# Antibody replacements against an NADPH-dependent ferric siderophore reductase

The antibody Fv covered a surface of helices, strands and loops on an NADPH-dependent ferric siderophore reductase from Betaproteobacteria. Charged side chains lay there alongside aromatic and aliphatic ones. Every structure and binding effect described here was predicted by computation, and none was measured.

Target sequence: MIPTGFDWHLLIGDDTALPAIARRLEELPAGTRAAAVIEVADPSARIEFTTRAELHLVWCYRNETGYRGEPLLQAVREIYLPEDGEGYVWAAGESATMRAVRYHLCTERGVDKSRIRAASYWKQGAVAVHENLDD

Starting antibody: VH: QVQLQQPGADLVRPGVSVKLSCKASGYTSTSSFFNWVKQRPGQGLEWIGMIIPADDFIRLSQKFKDKATLTVDKSSSTAYMQLSSPTSEDSAVYYCARDKGSRRLMAYWGQGTLVTVSA VL: DIVLTQSPASLTVSLGQRATISCRASKSVSSFGTNHLEWYQQKPGQPPKLLIYRASNLESGIPARFSGSGSRTDFTLTINPVEADDVATYYCQQSFETPPTFGGGTKLEIK

A model of the two together, with the target as the first chain:
Amino acid sequence: MIPTGFDWHLLIGDDTALPAIARRLEELPAGTRAAAVIEVADPSARIEFTTRAELHLVWCYRNETGYRGEPLLQAVREIYLPEDGEGYVWAAGESATMRAVRYHLCTERGVDKSRIRAASYWKQGAVAVHENLDD
Amino acid sequence: QVQLQQPGADLVRPGVSVKLSCKASGYTSTSSFFNWVKQRPGQGLEWIGMIIPADDFIRLSQKFKDKATLTVDKSSSTAYMQLSSPTSEDSAVYYCARDKGSRRLMAYWGQGTLVTVSA
Amino acid sequence: DIVLTQSPASLTVSLGQRATISCRASKSVSSFGTNHLEWYQQKPGQPPKLLIYRASNLESGIPARFSGSGSRTDFTLTINPVEADDVATYYCQQSFETPPTFGGGTKLEIK
Repeated sequence: MIPTGFDWHLLIGDDTALPAIARRLEELPAGTRAAAVIEVADPSARIEFTTRAELHLVWCYRNETGYRGEPLLQAVREIYLPEDGEGYVWAAGESATMRAVRYHLCTERGVDKSRIRAASYWKQGAVAVHENLDD
Repeated sequence: QVQLQQPGADLVRPGVSVKLSCKASGYTSTSSFFNWVKQRPGQGLEWIGMIIPADDFIRLSQKFKDKATLTVDKSSSTAYMQLSSPTSEDSAVYYCARDKGSRRLMAYWGQGTLVTVSA
Repeated sequence: DIVLTQSPASLTVSLGQRATISCRASKSVSSFGTNHLEWYQQKPGQPPKLLIYRASNLESGIPARFSGSGSRTDFTLTINPVEADDVATYYCQQSFETPPTFGGGTKLEIK
């Protein structure tokens, strides 16, 4: 369920979040401004999205020796956030990465905690975990 | 009034690494980016990379990944760029530049350092 | 990488006339409805100076005779009227994605 009444949406995730991101993009109303920042293993893992939103799509890729989540966090730190309008942020992926993304957006970029939902879909070195990240 | 101070010139022997400096003043935050830009004589502008003083977050242009090393001294608000193994192709003016809220928007520029690599 | 193509490479105008410089991006530089395209002026021996940011916003301290327009991939810097102080090279730059890239430059000269 996508919250209504927001002028822009930012979706953030890794490969485990792709189905959820795709569904959310399909559900956005026409004319909605959106960006998606997605980390996958390499370009062959990209998919096409069906959306009526004006979408700025950013793919980032894991390198051979890098930690998962580092490319995603790098891209999030660089993404433009509109100065006007009400925004909503949805993020899902690896637990530590999602905590870092939430911290950056809320603490360094000033995103209101009520305007972001970050969920842990999995945790490095653990069997699949799904939880919502709150304070 | 943001100011970026760079030495005006540096004469460099081939193969001897050189470290360029860029001292910032007038800023109130360590979360803006130091950008580095190369300009060869009579040529256009070429982005080298950027660094955030707050956490040493670094991005480098692919072309410069084995040529440039970016560092920052937060206590003096000074950014550094080291050029490894300089050749005549590295002779250029090197600018530092900083954003004012938009990450890749270079609003403030230093005067540039002219690096001349002797043939 | 996003390639920015400026035209013309050089431009000669008379004082008081209009100068128009174009910049075309190899892909859209629009995010959230905002165009991430900057214009800089550079005089010999000086660093670039920001004139216009996000396609159409005049930087503080820049005369109103400079203006920017365009969207997505096609952008224009207009100088009207041209004054003697405007002799310089002009660059566009995209701030949309990393690496930020610059156009090849346009030299403006006065007859």

Antibody residues are labelled heavy or light, and numbering runs sequentially along each chain.

## Heavy Phe57Asp

Heavy Phe57, in CDR-H2, rested against target Gln74 and Arg77. Its replacement by aspartate was predicted to destabilize the complex. No reliable pose emerged, so the loss of aromatic packing is only a plausible cause. The starting design was retained.

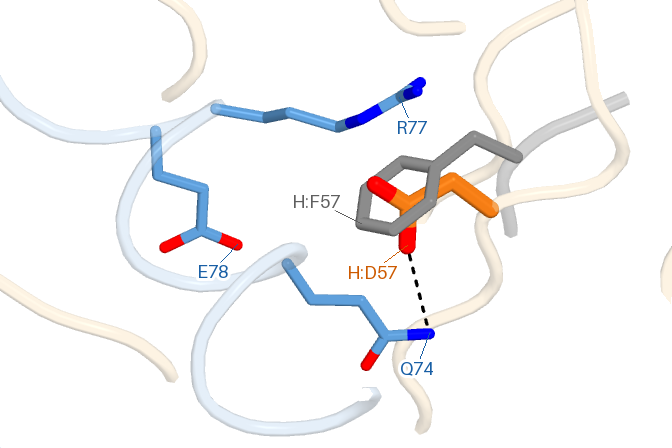
Heavy Phe57Asp near target Gln74, Arg77 and Glu78, with the old side chain gray, the new one orange and the target residues blue. In every panel, a dashed line is a polar contact in that particular model; the description keeps to bonds found in a majority of the models.

## Light His36Leu

In CDR-L1, leucine replaced light His36, which lay against target Tyr80. The change was computed to be strongly favorable. Leucine kept that contact, and light Phe32 gained one with target Leu10. A nonpolar side chain probably suited the tyrosine ring better than the polar imidazole did. This became the best design so far.

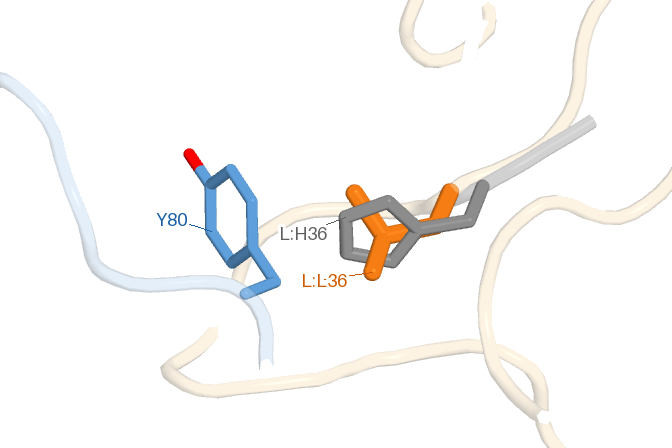
Light His36Leu beside target Tyr80.

## Light Arg54Tyr

Light Arg54, in CDR-L2, touched target Tyr80 and formed a salt bridge with target Glu83. Tyrosine here left predicted stability about the same. It met Tyr80 and hydrogen-bonded to Glu83, while light Thr34 gained a hydrogen bond to Tyr80 and heavy Arg104 lost its salt bridge to target Glu78. Gains and losses may have cancelled, and arginine stayed.

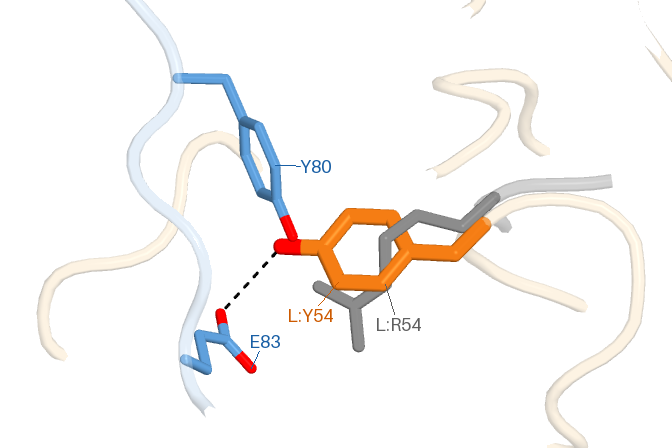
Light Arg54Tyr with target Tyr80 and Glu83.

## Heavy Arg59Pro and heavy Ser102Leu

Heavy Arg59, in CDR-H2, made a salt bridge with target Glu78, whereas heavy Ser102, in CDR-H3, had no steady partner. Replacing them with proline and leucine was predicted to destabilize the complex greatly. Proline only grazed Glu78, and leucine reached target Tyr80. The missing charge pair is a likely cause, although the replacements were not separated. Neither was kept.

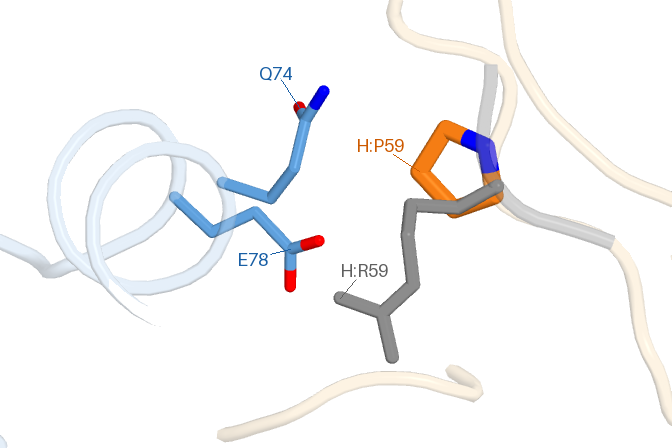
Heavy Arg59Pro near target Gln74 and Glu78.

## Heavy Phe57Tyr and light Leu36Pro

This design changed both heavy Phe57, which contacted target Gln74 and Arg77, and light Leu36, which contacted target Tyr80. It was computed to be strongly unfavorable. The new tyrosine added a hydrogen bond to target Glu78, and heavy Ser102 reached target Tyr80 and Glu83. However, proline made no lasting contact, and light Thr34 also lost its packing against Tyr80. Proline may have disturbed CDR-L1, but this design alone could not assign the blame. Both replacements were dropped.

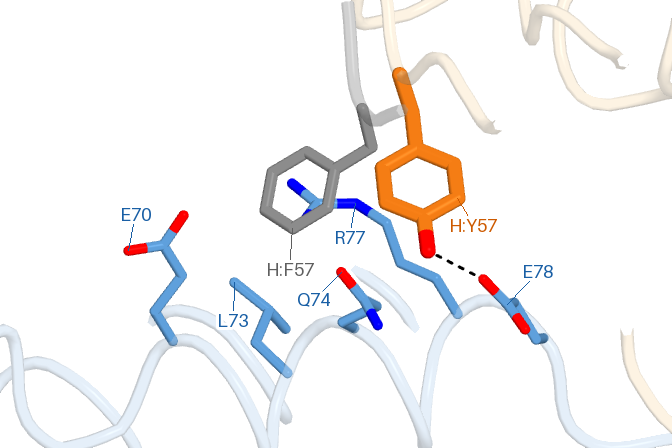
Heavy Phe57Tyr among target Glu70, Leu73, Gln74, Arg77 and Glu78.

## Heavy Arg104Glu

Heavy Arg104, in CDR-H3, held target Glu78 through a salt bridge and a hydrogen bond to its backbone. Reversing the charge was computed to be unfavorable. Glutamate lost both links and lay against target Tyr80, while heavy Ser102 gained a hydrogen bond to target Glu83. Repulsion from Glu78 probably contributed, and the replacement was discarded.

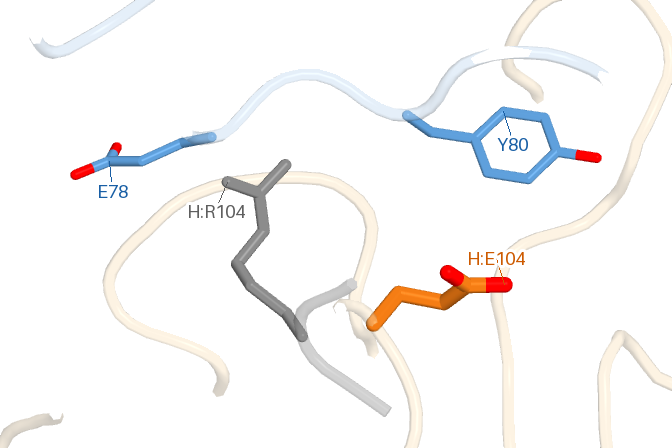
Heavy Arg104Glu with target Glu78 and Tyr80.

## Light Thr98Pro

Light Thr98, in CDR-L3, hydrogen-bonded to target Glu78. Proline in its place was predicted to stabilize the complex. It only brushed Glu78, so the contacts did not explain the gain, though proline may have stiffened the loop in a useful shape. It joined light Leu36 in the best design so far.

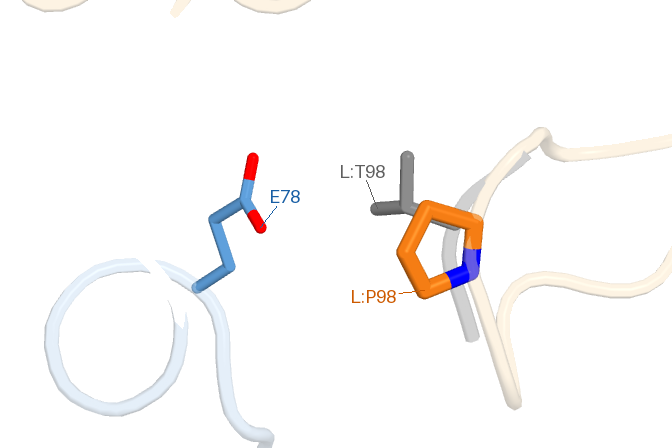
Light Thr98Pro beside target Glu78.

## Heavy Arg103Tyr and light Phe32Asn

Heavy Arg103, in CDR-H3, had no consistent target contact at this stage. Light Phe32, in CDR-L1, nestled among target Trp8, Arg33, Ala34, Ala35, Tyr80 and Pro82, with a backbone hydrogen bond to Arg33. Introducing tyrosine and asparagine together was predicted to destabilize the complex severely. The antibody could not be placed with confidence. Removing a ring from a largely nonpolar patch seems the likelier cause, but neither replacement was tested alone. Neither was carried forward.

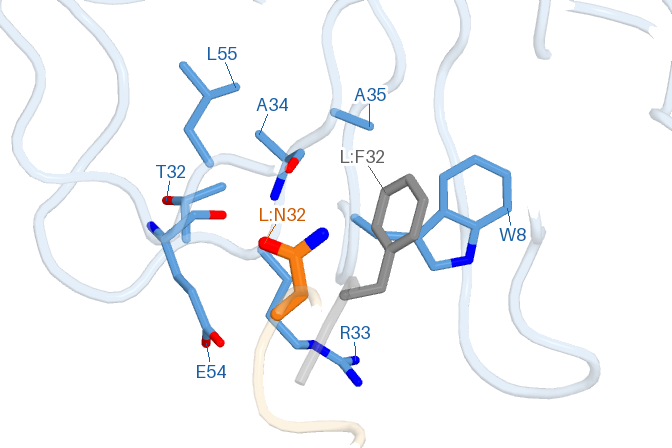
Light Phe32Asn, laid onto the earlier design's pose, with target Trp8, Thr32, Arg33, Ala34, Ala35, Glu54 and Leu55.

## Light Leu36Val

Light Leu36, lying against target Tyr80, was shortened to valine. The computed effect was strongly unfavorable. Valine still touched Tyr80, so no lost partner accounted for the result. Leucine's longer reach and branching farther from the backbone may have given a closer fit, and it was retained.

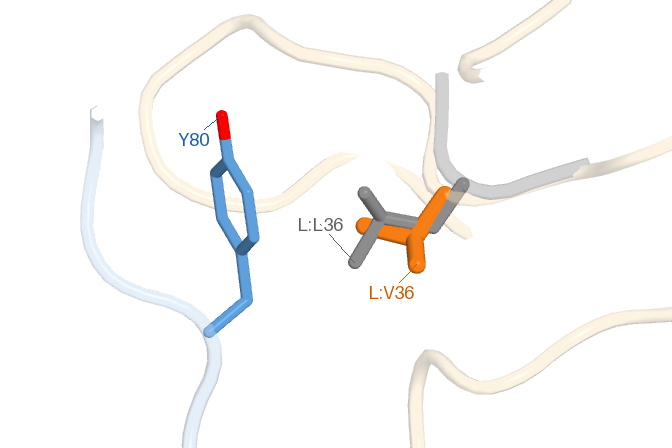
Light Leu36Val beside target Tyr80.

## Heavy Phe57Tyr and heavy Arg104His

Heavy Phe57 rested on target Gln74 and Arg77, while heavy Arg104 by now made only marginal contact with target Glu78. Tyrosine and histidine at these positions were predicted to stabilize the complex. Both packed against Glu78 and hydrogen-bonded to it. Heavy Arg103 also met Glu78 and bonded to the backbone of Arg77, and heavy Ser102 bonded to target Glu83. This richer polar network may explain the gain, and both replacements entered the best design so far.

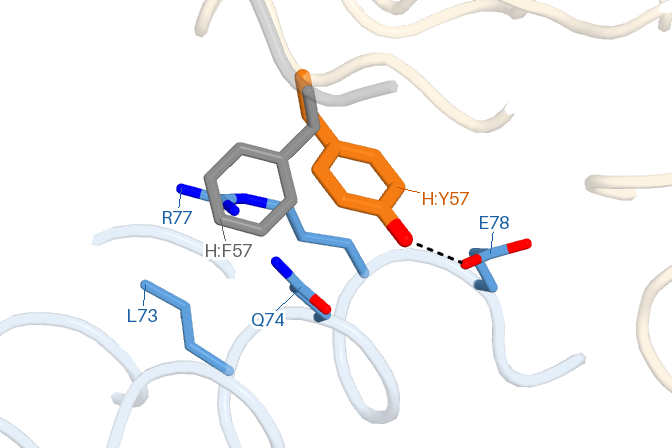
Heavy Phe57Tyr with target Leu73, Gln74, Arg77 and Glu78.

## Heavy Tyr57Phe

Heavy Tyr57, which touched target Gln74 and Arg77 and hydrogen-bonded to target Glu78, was returned to phenylalanine. Computed stability hardly moved. The ring kept only Gln74, which heavy Arg59 now also touched, and heavy Ser102 lost its bond to target Glu83. The hydroxyl thus seemed dispensable, pointing to heavy His104 as the main source of the preceding gain. Tyrosine stayed.

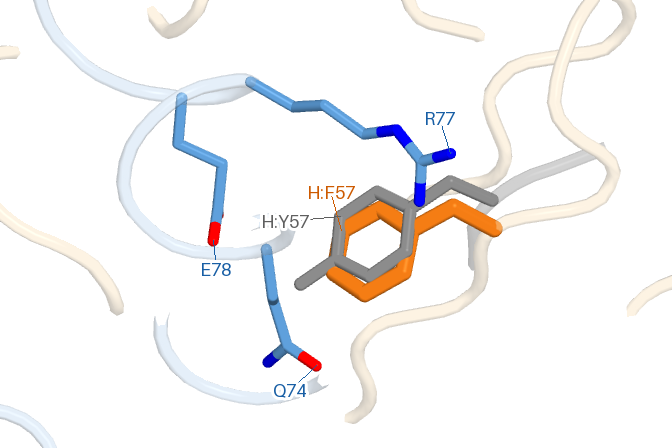
Heavy Tyr57Phe with target Gln74, Arg77 and Glu78.

## Heavy Asp55Phe

Heavy Asp55, in CDR-H2, formed a salt bridge with target Arg77 and sat near the like charge of target Glu108. Phenylalanine here was computed to be highly unfavorable. Its ring touched target Arg77, His104 and Glu108, but the salt bridge vanished, and heavy Tyr57, heavy Ser102 and light Pro98 lost contacts. The charge pair apparently mattered more than added packing or relief of repulsion, so aspartate remained.

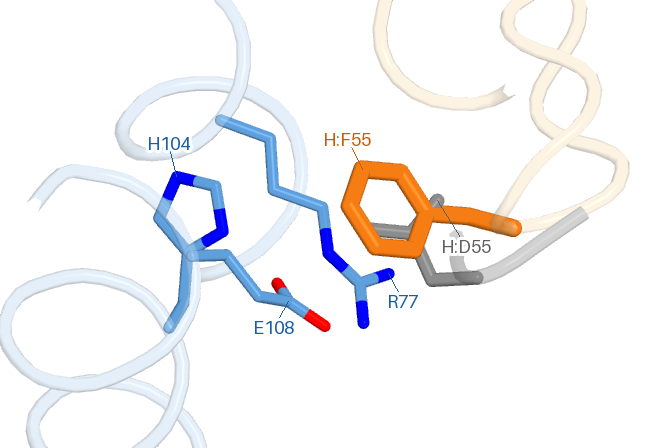
Heavy Asp55Phe among target Arg77, His104 and Glu108.

## Heavy Met50Phe and heavy His104Gln

Heavy Met50, in CDR-H2, and heavy His104 both touched target Glu78, with histidine also hydrogen-bonding to it. Their replacement by phenylalanine and glutamine was predicted to destabilize the complex. Phenylalanine still met Glu78, while glutamine bonded to its backbone and leaned on target Tyr80. Heavy Phe33, heavy Arg103 and light Pro98 lost their packing against Glu78. Either replacement could have loosened this cluster, and neither was kept.

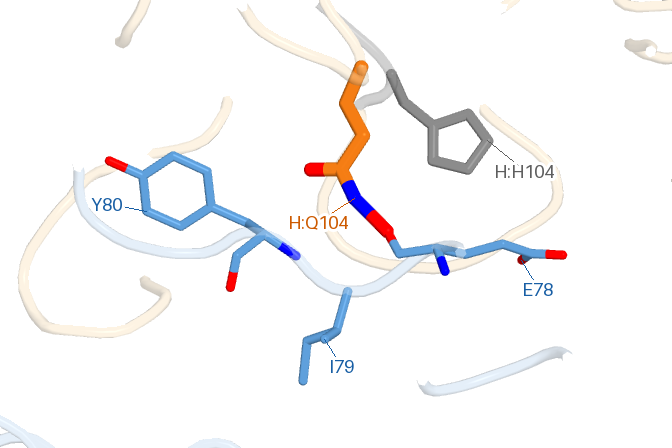
Heavy His104Gln with target Glu78, Ile79 and Tyr80.

## Heavy Ser102Thr

Heavy Ser102 hydrogen-bonded to target Glu83. Threonine in its place was computed to be roughly neutral. It exchanged that bond for contact with target Tyr80, perhaps an even trade, and serine was retained.

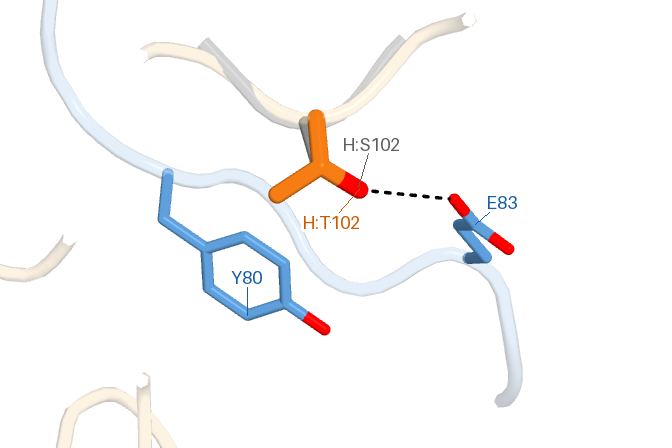
Heavy Ser102Thr with target Tyr80 and Glu83.

## The best design overall

The best design carried light His36Leu, light Thr98Pro, heavy Phe57Tyr and heavy Arg104His. Its interface was modelled with confidence, and its complex was predicted to be far more stable than the starting one.

Final sequence: VH: QVQLQQPGADLVRPGVSVKLSCKASGYTSTSSFFNWVKQRPGQGLEWIGMIIPADDYIRLSQKFKDKATLTVDKSSSTAYMQLSSPTSEDSAVYYCARDKGSRHLMAYWGQGTLVTVSA VL: DIVLTQSPASLTVSLGQRATISCRASKSVSSFGTNLLEWYQQKPGQPPKLLIYRASNLESGIPARFSGSGSRTDFTLTINPVEADDVATYYCQQSFEPPPTFGGGTKLEIK

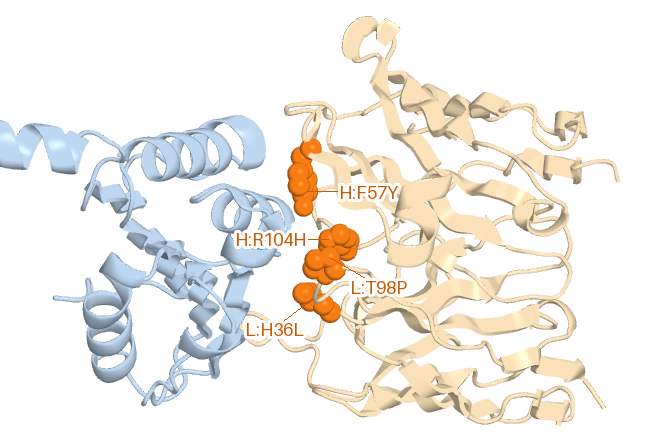
The whole final complex, with the target pale blue, the antibody pale orange and the side chains that differ from the start as orange spheres.

## What this target wants from a binder

On the helical surface, the predictions favored an acid at heavy 55 opposite target Arg77 and an aromatic ring, either phenylalanine or tyrosine, at heavy 57. Around target Glu78 they favored histidine at heavy 104 and proline at light 98. Arginine at heavy 59 and methionine at heavy 50 also appeared worth keeping, though each was changed only as part of a pair.

Over the loop and strands, the predictions favored leucine at light 36 against target Tyr80 and, less certainly, phenylalanine at light 32 in the patch near target Trp8. Light 54 and heavy 102 tolerated tyrosine and threonine, respectively.

The computed results argued against acids at heavy 57 or 104, phenylalanine at heavy 55, and histidine or valine at light 36. Designs with proline at heavy 59 or light 36 also fared poorly. Extra contacts did not reliably improve predicted stability, especially when they came at the cost of a salt bridge or established packing.